# Reshaping a minibinder against a ParB/Sulfiredoxin domain-containing protein

A tryptophan in one of the target's helices offered its broad indole ring as a surface for binder side chains to rest on. The target was a ParB/Sulfiredoxin domain-containing protein, and its partner was a 64-residue minibinder.

Target sequence: MATETISVQWKDEPEEHDYPAAADYLELLAGPKIVRAVVDDLRAAPLSYKKAKDILRAARLELLPPENAHVRRDLIKINNGKSLSPILLVRGDFRTGTPLVIADGYHRVCAIHWADENIAIPAKIAALP

Starting binder: QLPSAAEYRRMNNFYRRVSRAEGIPFTRVRIFRDFLRFLSDAEAQGVNLDDYDGLDGDDDDDDQ

Here is the predicted structure of the unmutated complex.
């Protein structure tokens, strides 16, 4: 009798620990001064909304399967109505072929894609340094 | 928009492996929400789904 829909709950802001986690990843790509500047920009950035499928395509990343341990945990959160944090992105550069970087939230993007590839994900986006 | 037939086959293979090992009734995943229900039910029953990571499935031929 009752209809069910998948709903996704979003926090208004990333959690504070998300920024050091993004920094740890970005240090694989740039030196510490550049990473600090990018993370500062992420903290200050407004939320913008991007579809999971567009994020994966721009990042040139594969869609991880729903049984993947981390994707599965995010799917369970979605199904149980628990909130997810906005993701952290660094814009790519189409002139050089640099893809979008998902500094934090790759598994969340995959989980949302499985739930509905057209759901817009709140993201903070920093410019490529 | 919709999972492919191959993707549904992977989901059903994973579910069958867990169902067979844990004694959870198997119900074919026909839409993605069926898989979500399975994941949440397994977690609620205390199943450690991490035990089944990386087990690739030729199992469904044997389970048929």
């Amino acid at each position: 009798m009752a209809t069910e829909t998948i709903s996704v709950q979003w926090k208004d802001e990333p959690e504070e620990h998300d920024y050091p986690a993004a920094a740890d990843y970005l240090e694989l790509l740039a030196g510490p001064k550049i990473v600090r500047a990018v993370v500062d920009d992420l903290r200050a950035a407004p939320l913008s909304y991007k579809k999971a499928k567009d994020i994966l395509r721009a990042a040139r990343l594969e869609l991880l399967p729903p049984e993947n341990a981390h994707v599965r945990r995010d799917l369970i959160k979605i199904n149980n109505g628990k909130s997810l944090s906005p993701i952290l992105l660094v814009r790519g550069d189409f002139r050089t072929g640099t893809p979008l970087v998902i500094a934090d939230g790759y598994h969340r993007v995959c989980a949302i894609h499985w739930a509905d590839e057209n759901i817009a994900i709140p993201a903070k986006i920093a410019a490529l340094p | 928009q919709l999972p492919s037939a191959a993707e549904y086959r992977r989901m059903n293979n994973f579910y069958r492996r867990v169902s067979r090992a844990e004694g959870i009734p198997f119900t074919r995943v026909r839409i993605f929400r069926d898989f979500l229900r399975f994941l949440s039910d397994a977690e609620a029953q205390g199943v450690n789904l991490d035990d089944y990571d990386g087990l690739d499935g030729d199992d469904d031929d044997d389970d048929q």

At the start, the binder's first helix lay against target W114, P66 and E67. Its second helix reached across to L75, I76, N79 and N80, and the loop after it paired acidic side chains with target R72 and R73.

Structures and outcomes were computed rather than measured, with each change judged from a model's assessment of the interface. Every variant was built on and compared with the template, meaning the best design so far. Changes always refer to binder residues.

## F32M, S40M, E43Y and L49W

Together, F32M, S40M, E43Y and L49W were predicted to impair binding severely. In the template, F32 lay against target P66, L75 and W114, and S40 hydrogen-bonded to target N79 and N80, while E43 and L49 touched target I76 and R72, respectively. The variant could not be placed reliably. Losing both an aromatic ring and a hydroxyl may have been costly, but no single change could be blamed.

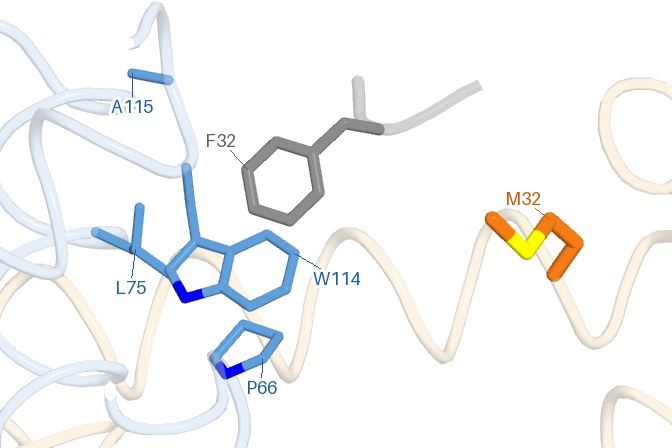
F32M overlaid on the template's pose near target P66, L75, W114 and A115, with the old side chain gray, the new one orange and target residues blue. In every panel, a dashed line is a polar contact in that particular model; the discussion ignores those that don't recur across predictions.

## E7W, F32S, R37K and D53N

Computed binding fell sharply with E7W, F32S, R37K and D53N. E7 had rested on target W114, R37 had grazed target N79, and D53 had formed a salt bridge with target R72. No dependable complex emerged. Serine cannot cover the nonpolar surface that phenylalanine does, and asparagine lacks aspartate's charge, so either could have contributed.

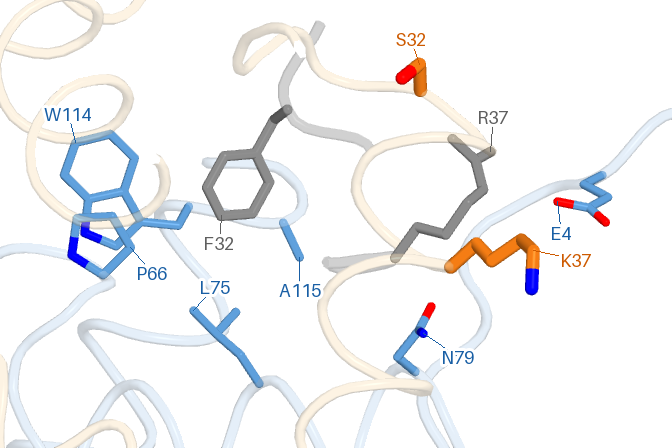
F32S and R37K overlaid on the template's pose, with target E4, P66, L75, N79, W114 and A115.

## L49K

On its own, L49K was predicted to be strongly deleterious. This loop leucine had leaned on target R72, the arginine also held by binder D50 and D53. The new arrangement was uncertain, but a lysine here would plausibly repel the arginine and compete for those aspartates.

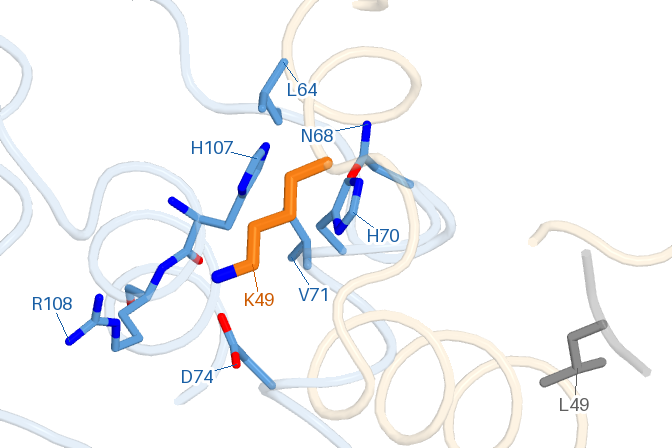
L49K superimposed on the template's pose, with target residues including N68, H70, V71 and D74.

## L36F

The change L36F sent computed binding far down. In the second helix, L36 had fitted against target L75 and N79, and the model found no convincing fit with phenylalanine. Both side chains are hydrophobic, which suggests that the larger, rigid ring was a poor match in shape.

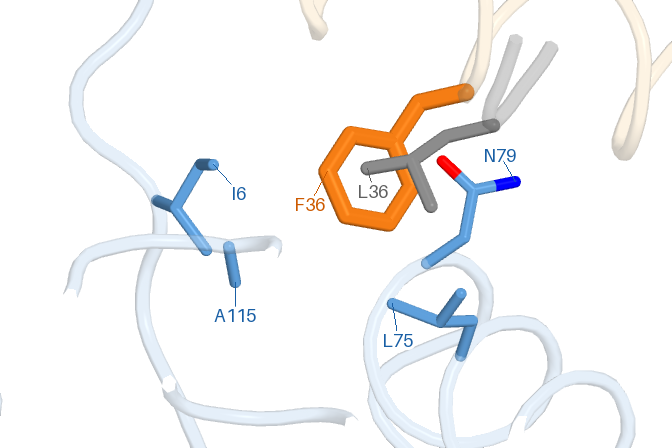
L36F beside target I6, L75, N79 and A115.

## F14Y

Adding a hydroxyl through F14Y was predicted to weaken binding greatly. F14, in the first helix, had touched target E67. The hydroxyl may have been hard to accommodate, although without a trustworthy structure the contacts did not explain so large an effect.

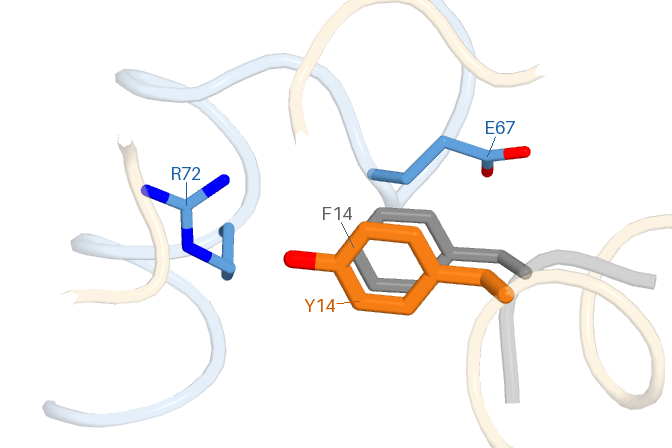
F14Y with target E67 and R72.

## M11F

A large predicted loss of binding followed M11F. From the first helix, M11 had nestled against target P66 and W114, whereas the variant had no well-defined placement. A flexible methionine can adapt to the space beside two rings, and phenylalanine was perhaps too stiff and wide.

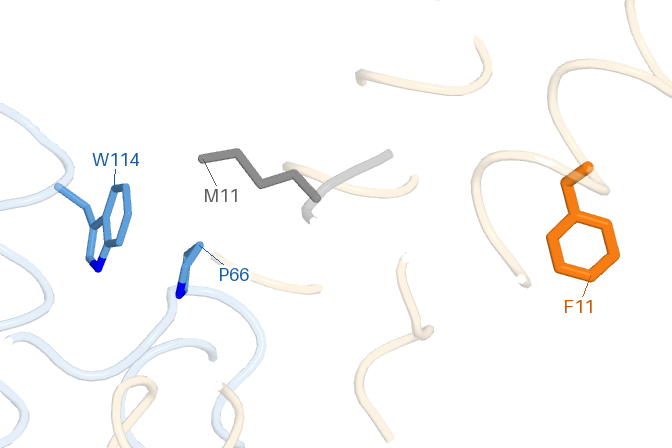
M11F laid over the template's pose, next to target P66 and W114.

## M11I and S40Y

Pairing M11I with S40Y was predicted to be highly deleterious. The model could not settle on a complex. Isoleucine branches near the backbone and may not have reached target P66 and W114 as methionine did, while tyrosine holds its hydroxyl much farther out than the serine that bonded to target N79 and N80. Either change could have been responsible.

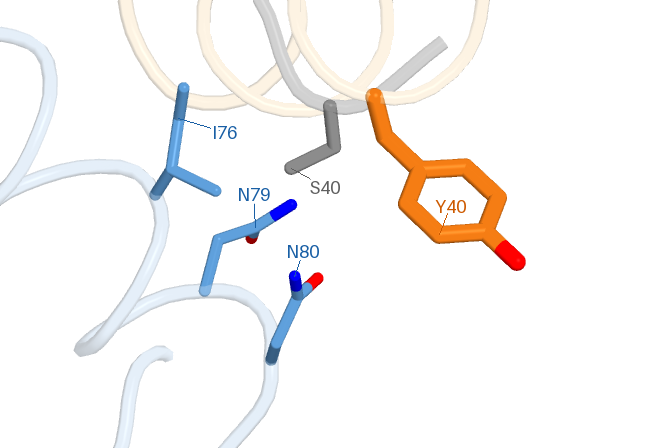
S40Y superimposed on the template's pose, with target I76, N79 and N80.

## R37N

R37N was predicted to improve binding. The long arginine in the second helix had only brushed target N79, but the shorter asparagine hydrogen-bonded to it. Amides make natural partners because each can both donate and accept. Binder R33 also gained hydrogen bonds to target N79 and the backbone of target T5, and the backbone of binder L36 bonded to N79 too. This richer network probably underlay the gain, and R37N entered the template.

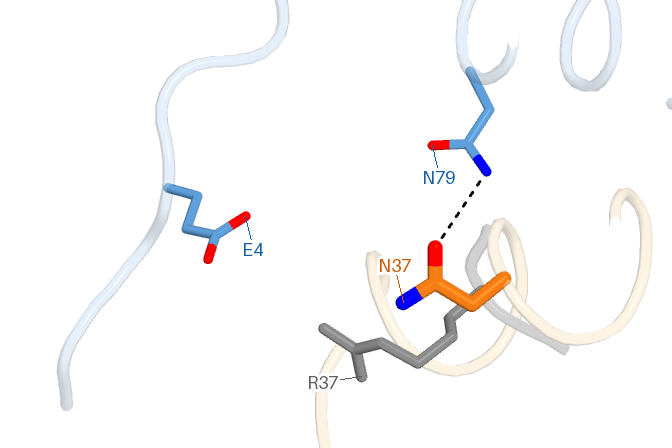
R37N with target E4 and N79.

## Q1T, E7W, F35M and N37T

With Q1T, E7W, F35M and N37T, computed binding dropped steeply. Binder Q1 had touched target H113, E7 had met target W114, and F35 had covered target P66 and E67. The variant altered all of these and replaced the newly bonded asparagine. Its placement was unreliable, leaving the individual effects unresolved.

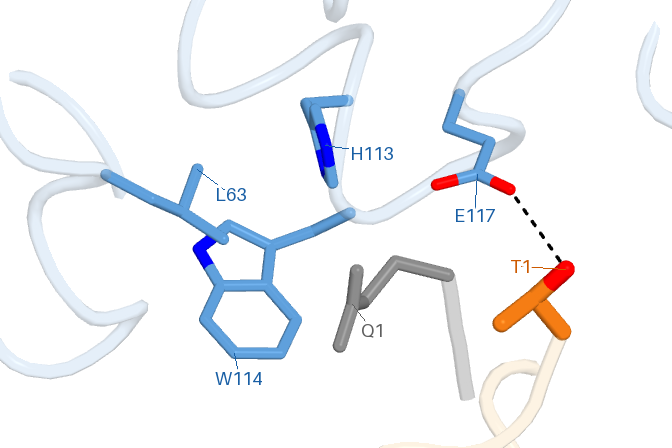
Q1T near target L63, H113, W114 and E117.

## F35Y and D41S

The combination of F35Y and D41S was predicted to be beneficial. Y35 kept a ring against target P66 and added a hydrogen bond to its backbone, though it no longer packed against target E67. That glutamate instead bonded to the backbone of binder M11. Position 41, also in the second helix, had no lasting target contact before or after. Tyrosine was thus the likelier contributor, but it was not tested alone, and both changes were carried forward.

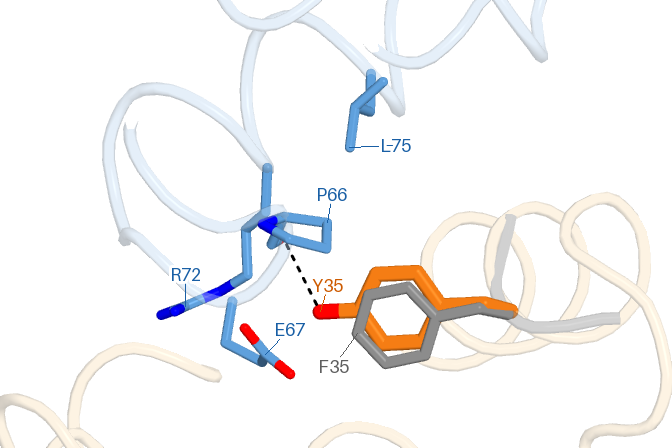
F35Y among target P66, E67, R72 and L75.

## E7D, I24L, Y35F and E43D

Predicted binding suffered badly under E7D, I24L, Y35F and E43D. Returning to phenylalanine removed the hydroxyl available to the backbone of target P66. The aspartates shortened side chains that had reached target W114 (from E7) and target I76 and N80 (from E43), while loop residue I24 had no consistent partner on the target. With no credible complex to inspect, the cause remained open.

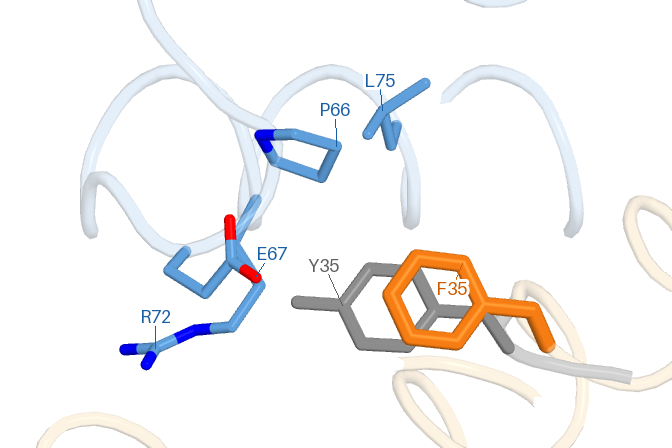
Y35F among target P66, E67, R72 and L75.

## F14L and E43D

F14L with E43D was predicted to be roughly neutral. F14 by now lay against target R72, which leucine only skimmed. D43 stayed on target I76 but lost glutamate's hydrogen bond to target N80, and the bond from binder M11 to target E67 also disappeared. Those bonds appeared dispensable in this setting. The template stayed as it was.

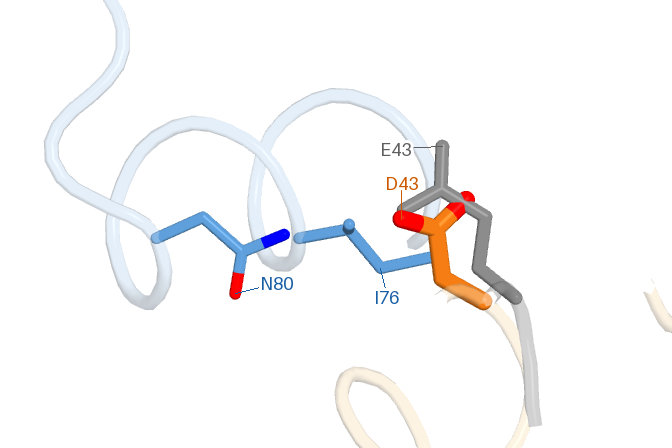
E43D beside target I76 and N80.

## R10E, F32V, L36D and D53A

Introducing R10E, F32V, L36D and D53A was predicted to impair binding heavily. No reliable arrangement was found, and each change had a possible cost. R10E put an acid near target E67, F32V shrank the group covering target P66, L75 and W114, L36D brought a charge to nonpolar target L75, and D53A removed a salt-bridge partner of target R72.

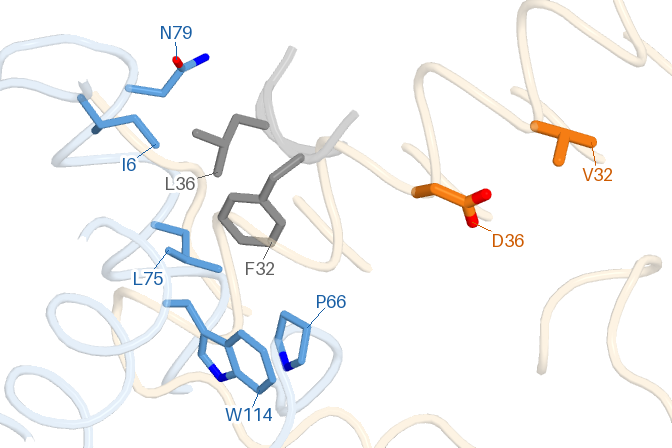
F32V and L36D overlaid on the template's pose, with target I6, P66, L75, N79 and W114.

## E7D and F14L

Computed binding went down a long way with E7D and F14L. The original first-helix residues had contacted target W114 and R72, respectively, and the new contacts could not be established. Since F14L had been tolerated alongside E43D, suspicion fell on the shorter acid at position 7 or on this particular pairing.

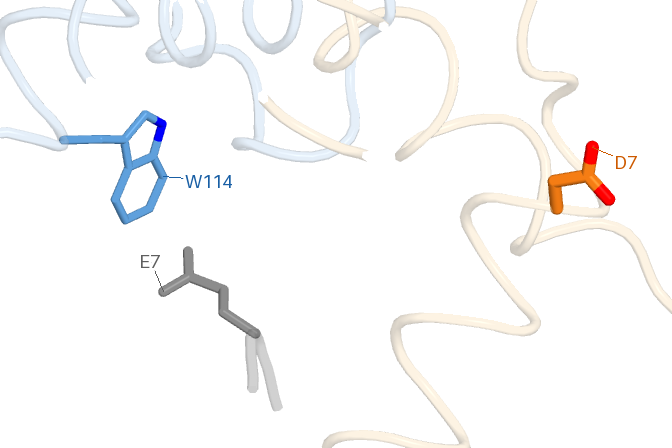
E7D laid over the template's pose, beside target W114.

## E7D, F14L, I31T and Q45M

When E7D and F14L came with I31T and Q45M, computed binding went up. D7 made only glancing contact with target P66 and W114, as did L14 with target E67 and R72. Binder R10 gained packing against E67, while the hydrogen bonds from binder M11 and N37 were lost.

Neither position 31, in a loop, nor position 45, in the second helix, touched the target persistently before or after, so the contacts did not explain the reversal. One or both may have altered how the binder's helices sat, a reminder that a change's effect depends on the surrounding sequence. All four joined the template.

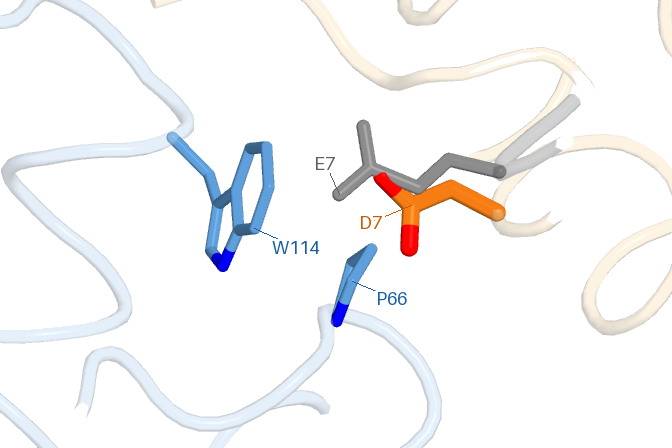
E7D with target P66 and W114.

## I24L

I24L left predicted binding essentially unchanged. Neither isomer made sustained contact with the target from this loop. The hydrogen bond between binder N37 and target N79 returned without evident benefit, and the change was not kept.

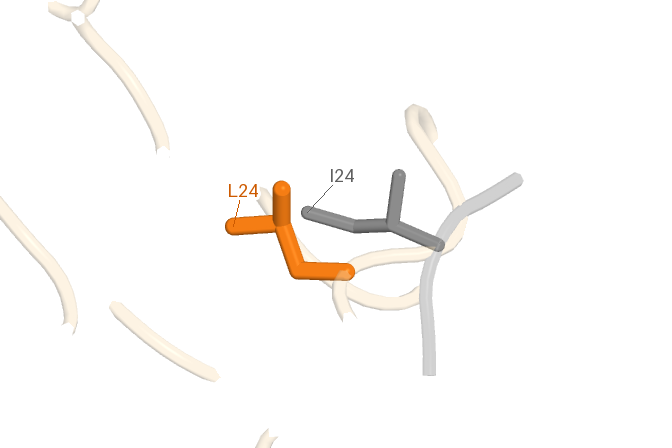
I24L, with no target residue near enough to draw.

## What this target wants from a binder

The best design carried E7D, F14L, I31T, F35Y, R37N, D41S and Q45M. It had a confidently modelled interface and was predicted to bind far better than the starting binder.

Final binder: QLPSAADYRRMNNLYRRVSRAEGIPFTRVRTFRDYLNFLSSAEAMGVNLDDYDGLDGDDDDDDQ

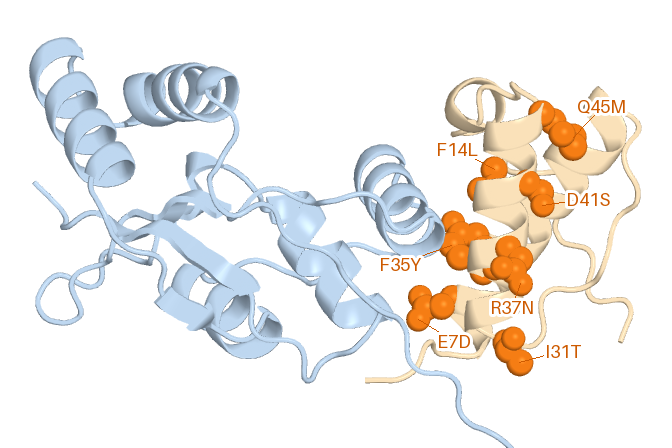
The whole final complex, with the target pale blue, the binder pale orange and side chains that differ from the start as orange spheres.

The predictions favored a nonpolar center: an aromatic F32 against target P66, L75 and W114, a flexible M11 on target P66, and leucines at 36 and 39 around target L75. Binder P3 gave target W114 further cover.

Around that center, they favored hydrogen-bonding groups. Y35 reached the backbone of target P66, the small S40 bonded to target N79 and N80, and asparagine was preferred to arginine at 37, although its own bond came and went. Complementary charges lined the edges, with binder R10 meeting target E67, binder R33 meeting target E4, and binder D50 and D53 holding target R72 beside the uncharged L49. Several of these roles rested on modelled contacts rather than isolated changes.

The clearest things to avoid were the single changes with large predicted penalties: phenylalanine at 11 or 36, tyrosine at 14 and lysine at 49. Every variant that replaced F32, S40 or D53 also fared poorly, though always with other changes present. Shortening positions 7 and 14 together was favored only in the company of I31T and Q45M, so residues without direct target contacts deserved attention too.